# Tuning a nanobody against a bacterial VWA domain-containing protein

The target was a VWA domain-containing protein from bacteria.

Target sequence: MKKDYLHICVVLDASGSMDHLTQTTQNTFDEFLETQRKFPGKTVFDLFQFSDEVKHLIQKTDLSAVSRKLMSDYVCGGMTAMNDAICTAIDTLGEMFASMPDSERPEKVLVAILTDGEENASQYFSAADVKQKIEHQKNVYSWEFMFLAANQDSVIQGEQIGLAPKDCFDFHANMSGLGTVKEALVERCCAIRTFPDDKNQ

Starting nanobody: QVQLQESGGGLVQAGGSLRLSCAASGSISSTVIYGWYRQAPGKEREFVAAILSTNSTEYADSVKGRFTISRDNAKNTVYLQMNSLKPEDTAVYYCAVYPIKELLVAYWGQGTQVTVSS

Backbone model:
């Protein structure tokens, strides 16, 4: 694995209930990405958004090579195909890393899932499929996961998809709440980069 | 600026316990990561334990189950409870503070000596 390489993947709710927060969400994530550009080493970003369907909106973007705002194409509308989005993101990243020499694969992988609602539109994957994939990537490849849920008990929802309470974060669906999302993401990435993970030697 | 003062080090027999304290003063935000590191003579400084603002903790394998990190946010103080001490735990112990908004900057204490006799 490549030392000092963090791969960040965000799986982002773009359902109609998120529409009133579209610009705040864009700004929040563009600001988060700016903080990540300050770290030495390699940082690559992927974004999957979900509504009725899943879109791989930002693909394999090296943050040191691209300084422009990245979130402008995020737009909201429709339903909540969350299970399909999580599984598609995991499978896409897994296939991408499997095609790389081991020496070029990211030392650290973070998948952050942000939603303000419950699953209601997936066509291909169940909650059980999500749990199986998350547990596999955590236990075999030591991927890091965050589950950020608005206006609901993220611990209960996260447990159903295989996440421990320490990886689950509640926020309010407003500007202040998205500020706490940014802070949680920044802290998690700082810890991932700074402290050794003995599981991932 | 942040200033850190460690205390609680000393000489102890193998199997004994010590509790280290580190008080942070100055302009410090409430959103910080605390860490403990140690350096034995002739060795590089190594990670011992960390505690996040969420109280999630991480430990080096060599101390897991014997050492416990904790924090008191009202006092801006981090603690390291060290039980079942071994001679190989002999080192200068340093506390560190990582303010989240400064990302790349750790503030370090001057260190406190821990010596474990056989």
């Amino acid at each position: 694995m490549k030392k000092d390489y963090l791969h960040i993947c965000v799986v982002l709710d773009a359902s109609g209930s998120m529409d009133h927060l579209t610009q705040t969400t864009q700004n929040t994530f563009d600001e988060f990405l700016e903080t990540q550009r300050k770290f030495p080493g390699k940082t690559v970003f992927d974004l999957f958004q979900f509504s009725d369907e899943v879109k791989h909106l930002i693909q394999k973007t090296d943050l040191s090579a691209v300084s422009r705002k990245l979130m402008s194409d995020y737009v909201c509308g429709g339903m909540t195909a969350m299970n399909d989005a999580i599984c598609t993101a995991i499978d896409t990243l897994g296939e991408m890393f499997a095609s790389m020499p081991d020496s070029e694969r990211p030392e650290k992988v973070l998948v952050a899932i942000l939603t303000d609602g419950e699953e209601n539109a997936s066509q291909y994957f169940s909650a059980a499929d999500v749990k199986q994939k998350i547990e596999h990537q955590k236990n075999v490849y030591s991927w890091e996961f965050m589950f950020l849920a608005a206006n609901q008990d993220s611990v209960i929802q996260g447990e159903q998809i295989g996440l421990a309470p320490k990886d689950c974060f509640d926020f309010h669906a407003n500007m202040s709440g998205l500020g706490t999302v940014k802070e949680a993401l920044v802290e998690r990435c700082c810890a991932i980069r700074t402290f050794p993970d003995d599981k991932n030697q | 600026q942040v200033q850190l003062q460690e205390s609680g080090g000393g000489l102890v027999q193998a199997g004994g316990s010590l509790r280290l304290s580190c008080a942070a003063s100055g302009s410090i935000s409430s959103t910080v990561i605390y860490g403990w590191y140690r350096q034995a003579p002739g060795k590089e400084r190594e990670f011992v334990a960390a505690i996040l603002s969420t109280n999630s903790t991480e430990y080096a394998d060599s101390v897991k189950g014997r050492f416990t990190i904790s924090r008191d946010n009202a006092k801006n103080t981090v603690y390291l409870q060290m039980n079942s001490l071994k001679p190989e735990d002999t080192a200068v112990y340093y506390c560190a503070v990582y303010p989240i908004k400064e990302l790349l900057v750790a503030y370090w204490g001057q260190g406190t000596q821990v010596t474990v006799s056989s």

Every structure here, and every verdict on whether a change strengthened, weakened or maintained binding, was computed rather than measured.

## Positions 98, 103 and 104 in CDR3, and 56 in CDR2

The first mutant carried Y98N in the binder's CDR3 loop (numbering runs sequentially along each chain), and it underperformed in silico. A large aromatic ring gave way to a small polar amide, but the model could not reliably place either version on the target, so no contact explained the drop. The starting nanobody remained the parent sequence, the best design so far and the basis for the next mutant.

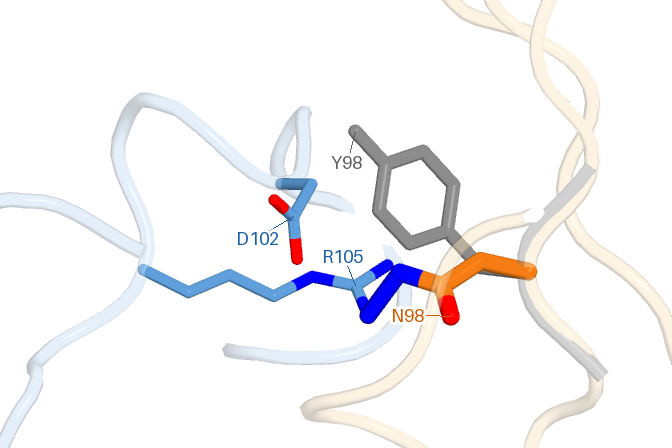
Y98N near target D102 and R105, with the old binder laid onto the new pose, the old side chain in gray, the new one in orange and target residues in blue. Dashes in these pictures mark polar contacts in a single prediction; the text follows the consensus of the predictions, so the two can differ.

Pairing S56K in CDR2 with L104V in CDR3 was also expected to hurt. One replacement added a positive charge and the other shortened a hydrophobic side chain. With the binding position still uncertain, their effects could not be separated, and neither was kept.

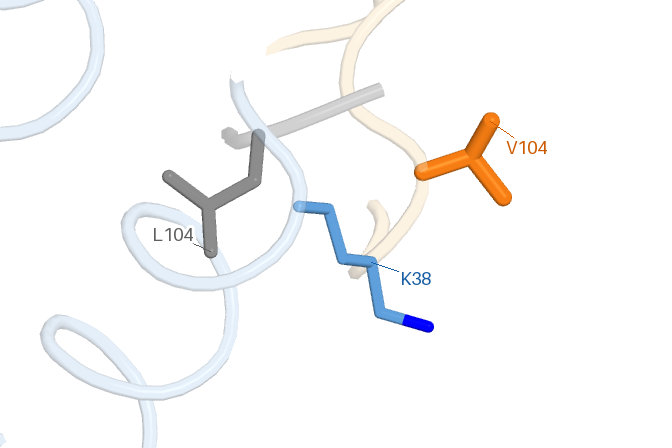
L104V near target K38, with the old binder laid onto the new pose.

L103T made the nanobody less likely to bind, by the model. The smaller, more polar threonine in CDR3 left the complex unresolved, with no trustworthy contacts to interpret. The parent sequence stayed as it was.

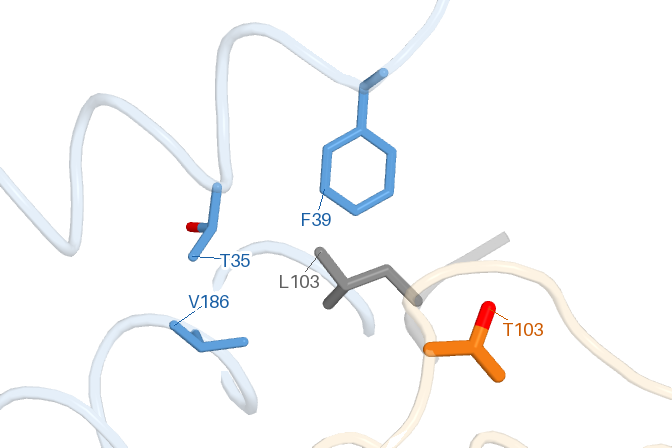
L103T with target T35, F39 and V186.

With L103Y, the modelled interface improved greatly. Where the leucine version had no dependable placement, binder Y103 now rested against target T35, K38 and F39. Tyrosine plausibly suited this mixed patch because its ring could meet both a phenylalanine and the hydrocarbon stem of a lysine, while its hydroxyl tolerated polar surroundings. This mutant became the parent sequence.

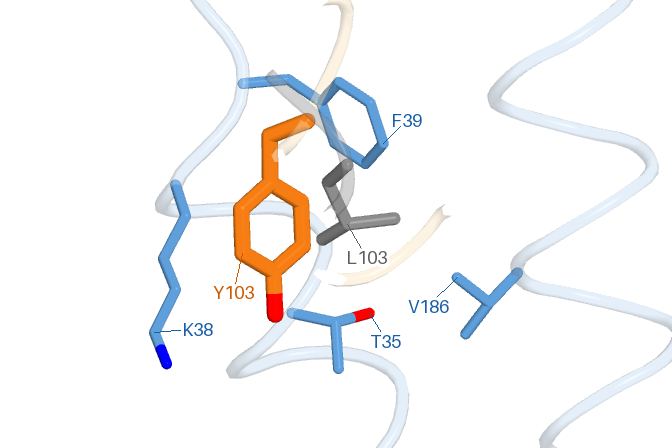
L103Y with target T35, K38, F39 and V186.

## The target helix around E187 and the loop at F39

T31L in CDR1 together with I100V in CDR3 outperformed the new parent in silico. Binder T31 had only grazed target E183 and E187, whereas L31 packed against both, probably because the longer side chain reached the carbon portions of those glutamates. At binder position 100, valine kept isoleucine's contacts with target V186 and E187. The visible change was at position 31, but neither replacement was tried alone, so the credit belonged to the pair. Both were carried forward.

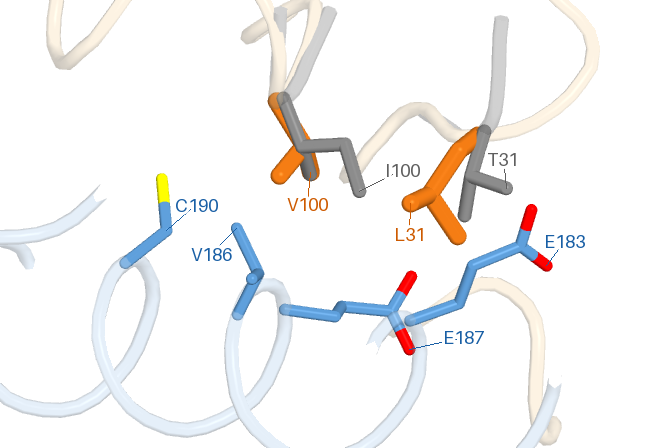
T31L and I100V with target E183, V186, E187 and C190.

L104G was expected to help a great deal. Binder L104 had leaned on target F39, P40 and R193, while glycine, which has no side chain, merely brushed F39. Elsewhere, the binder's framework residue Y37 gained a contact with target F195. Removing bulk or freeing the CDR3 backbone may have let the nanobody settle more favorably, outweighing the local loss. G104 joined the parent sequence.

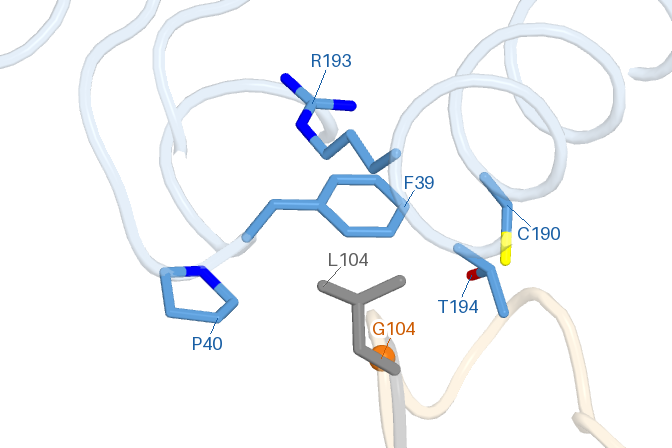
L104G with target F39, P40, C190, R193 and T194.

## CDR2 and the surface around A191 and F195

T57D in CDR2 left the modelled interface essentially unchanged. Threonine and aspartate each made only glancing contact with target K166. Opposite charges can attract, but no salt bridge appeared, perhaps because the position was too peripheral. The replacement was not adopted.

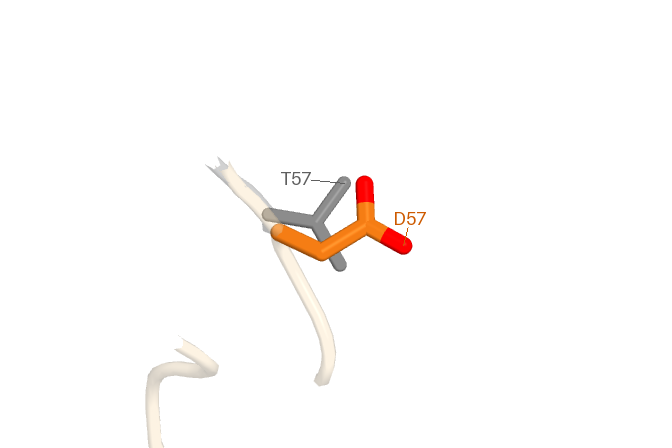
T57D, with no target residue close enough to be drawn.

Y98M underperformed badly in silico. Binder Y98 had lain against target T194 and F195, while methionine contacted C190 and T194. Binder Y37 gained a hydrogen bond to the backbone of target T194, but binder L31 lost its packing on target E187. A flexible thioether was probably a poor substitute for an aromatic ring beside F195, and the parent kept its tyrosine.

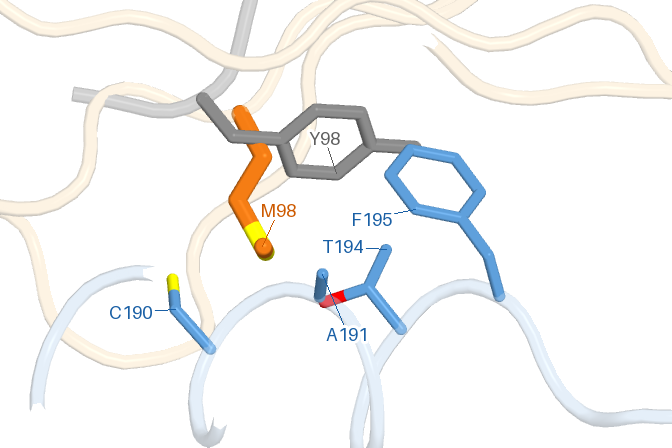
Y98M with target C190, A191, T194 and F195.

After L52I in CDR2, the modelled interface deteriorated sharply. Both isomers packed against target E187 and A191, but the neighboring binder residue, S53, lost its backbone hydrogen bond to E187. Isoleucine branches closer to the backbone than leucine does, which may have nudged the loop out of position. L52 stayed.

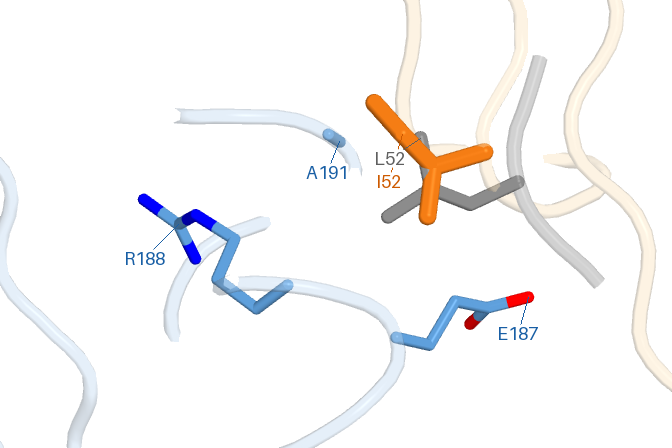
L52I with target E187, R188 and A191.

## The T35–F39 patch and the V186–E187 pair

By the model, Y103W made binding far less likely. Tyrosine had contacted target T35, K38 and F39, whereas tryptophan sat against F39 and P40. The larger ring system apparently could not occupy the same spot, suggesting that aromatic character alone was not enough. The parent sequence was retained.

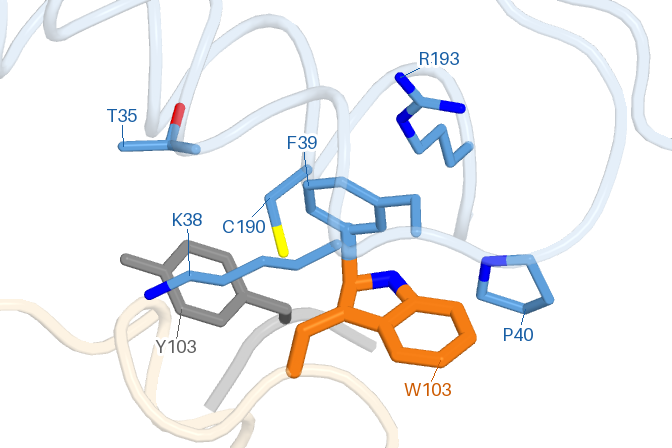
Y103W with target T35, K38, F39, P40, C190 and R193.

V100N was expected to hurt severely. Binder V100 had nestled against target V186 and E187, and with asparagine the model no longer found a reliable arrangement for the complex. Valine and isoleucine had both made these contacts, so the site seemed to favor a nonpolar side chain over an amide that needs hydrogen-bond partners. Valine was kept.

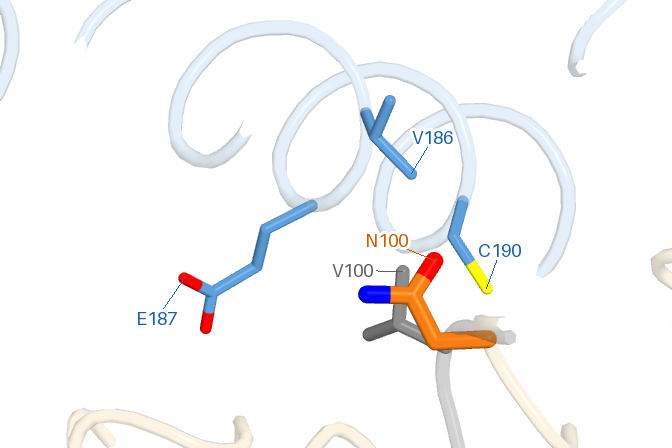
V100N with target V186, E187 and C190.

The mutant combining L52V and Y103I underperformed by a wide margin in silico and was dropped. In the parent, binder L52 met target E187 and A191, and binder Y103 covered target T35, K38 and F39. The mutant could not be placed with any certainty. Both replacements introduced smaller side chains that branch near the backbone, and either or both could have been responsible.

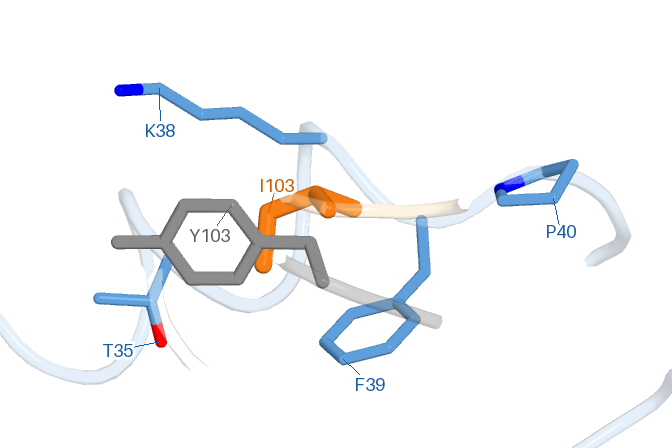
Y103I with target T35, K38, F39 and P40.

## CDR2 facing E187 and K166

With S53A and S56D together, the modelled interface deteriorated greatly. Binder S53 had hydrogen-bonded to target E187 through both its backbone and its side chain. Alanine, lacking a hydroxyl, kept only the backbone bond, and binder L31 also lost its packing against E187. At binder position 56, serine and aspartate alike just skimmed target K166. The weakened contact with E187 was the likelier cause, though this mutant alone could not establish that. Neither replacement was kept.

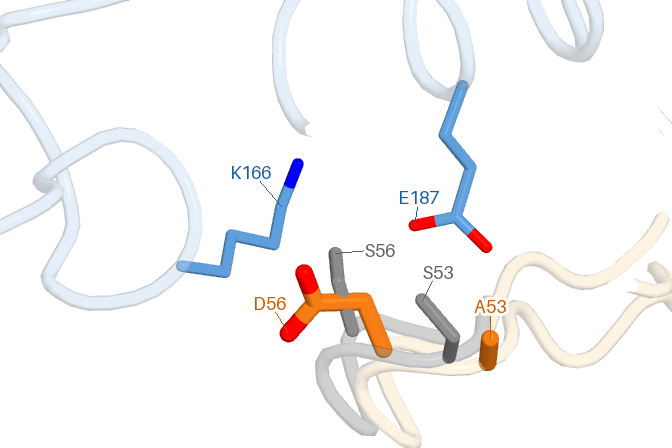
S53A and S56D with target K166 and E187.

L52N left the nanobody much less likely to bind, by the model. Asparagine still contacted target E187 but gave up leucine's packing on A191, whose methyl group offers nothing for an amide to hydrogen-bond with. Taken with L52I, this suggested that the position needed both leucine's nonpolar surface and its particular shape. The parent sequence did not change.

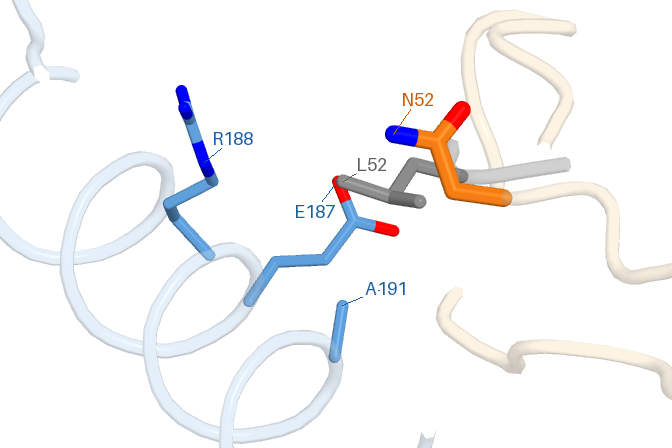
L52N with target E187, R188 and A191.

## Binder positions 103, 31 and 56

Y103T was expected to hurt considerably, and it was not carried forward. Without tyrosine's contacts to target T35, K38 and F39, the binder's placement became unreliable. Threonine had also fared poorly here in the starting nanobody, and it was probably too short to span the patch.

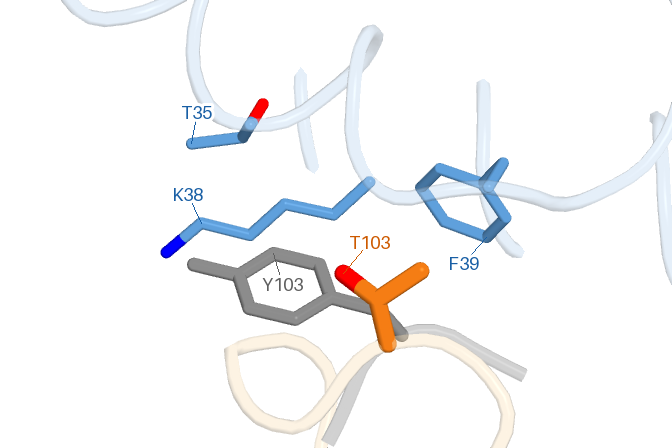
Y103T with target T35, K38 and F39.

Combining L31S with Y103L gave a mutant that heavily underperformed the parent in silico. Binder L31 had rested on target E187 and binder Y103 on the patch around target F39, but now no convincing complex emerged. The return to leucine at 103 echoed the uncertain starting design, although shrinking residue 31 may have contributed too. Both replacements were discarded.

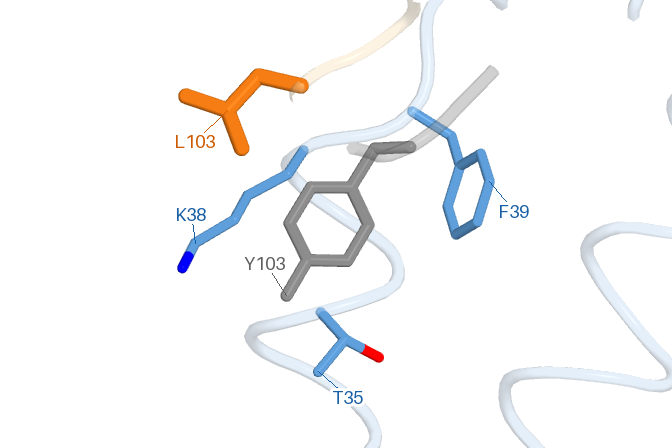
Y103L with target T35, K38 and F39, the mutant laid onto the earlier design's pose.

S56D on its own performed about as well as the parent in silico and was not adopted. Like serine, aspartate hardly reached target K166. This neutral result pointed to S53A as the main source of the earlier double mutant's decline, probably through the loss of the serine hydroxyl.

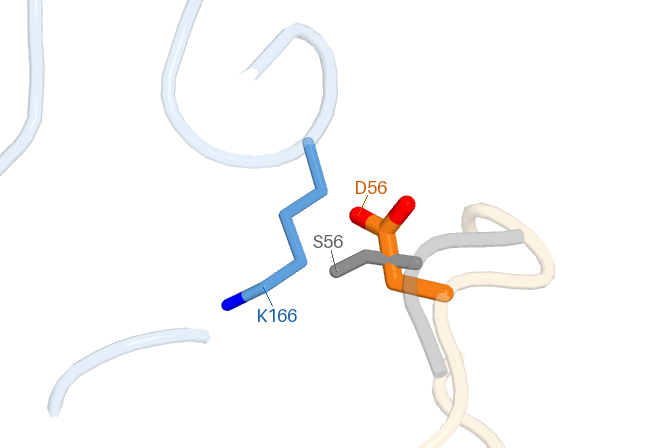
S56D with target K166.

Under Y103D, the modelled interface deteriorated steeply. Tyrosine's packing against target T35, K38 and F39 gave way to a complex the model could not pin down. Aspartate might in principle pair with K38, but a short, charged side chain apparently could not replace the broad ring. The parent kept Y103.

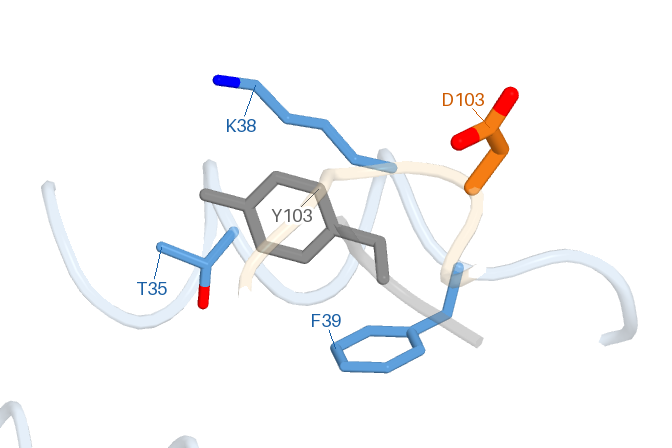
Y103D with target T35, K38 and F39, the mutant laid onto the earlier design's pose.

## The whole interface

The best design carried T31L, I100V, L103Y and L104G. By the model, it was far more likely to bind than the starting nanobody, and its interface was predicted with confidence.

Final nanobody: QVQLQESGGGLVQAGGSLRLSCAASGSISSLVIYGWYRQAPGKEREFVAAILSTNSTEYADSVKGRFTISRDNAKNTVYLQMNSLKPEDTAVYYCAVYPVKEYGVAYWGQGTQVTVSS

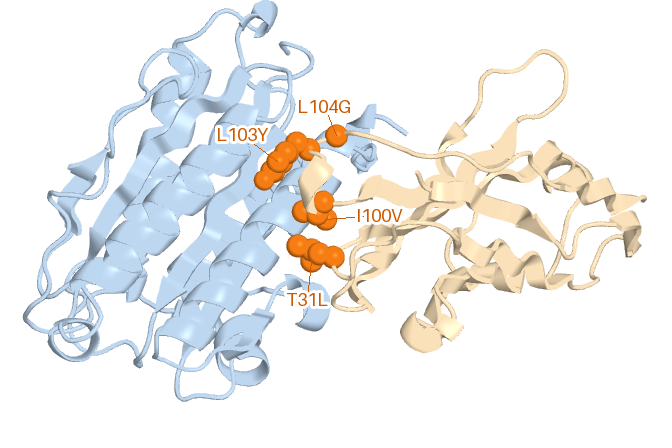
The whole final complex, with the target in pale blue, the binder in pale orange and the side chains that differ from the start as orange spheres.

The predictions favored a binder that covered both the target helix around E187 and the patch formed by T35, K38 and F39. That patch wanted tyrosine at binder position 103, where leucine, threonine, aspartate and tryptophan all did far worse. Next door, glycine at 104 was strongly preferred to leucine despite touching the target less.

Along the helix, the favored design placed nonpolar binder residues L31, L52 and V100 against target E187, with L52 also reaching A191 and V100 reaching V186. Binder S53 hydrogen-bonded to E187, and the aromatic Y98 lay against target T194 and F195. Binder I33, Y37, F47 and A50 also gathered around F195, and binder K64 formed a salt bridge with target D198, though none of these was varied.

The predictions argued against polar amides at binder positions 52 and 100, branching near the backbone at 52, and removing the ring at 98 or, probably, the hydroxyl at 53. Negative charge at 56 or 57, near target K166, brought no predicted gain. What the model favored was closely fitted nonpolar and aromatic side chains, with the hydrogen bonding to target E187 left intact.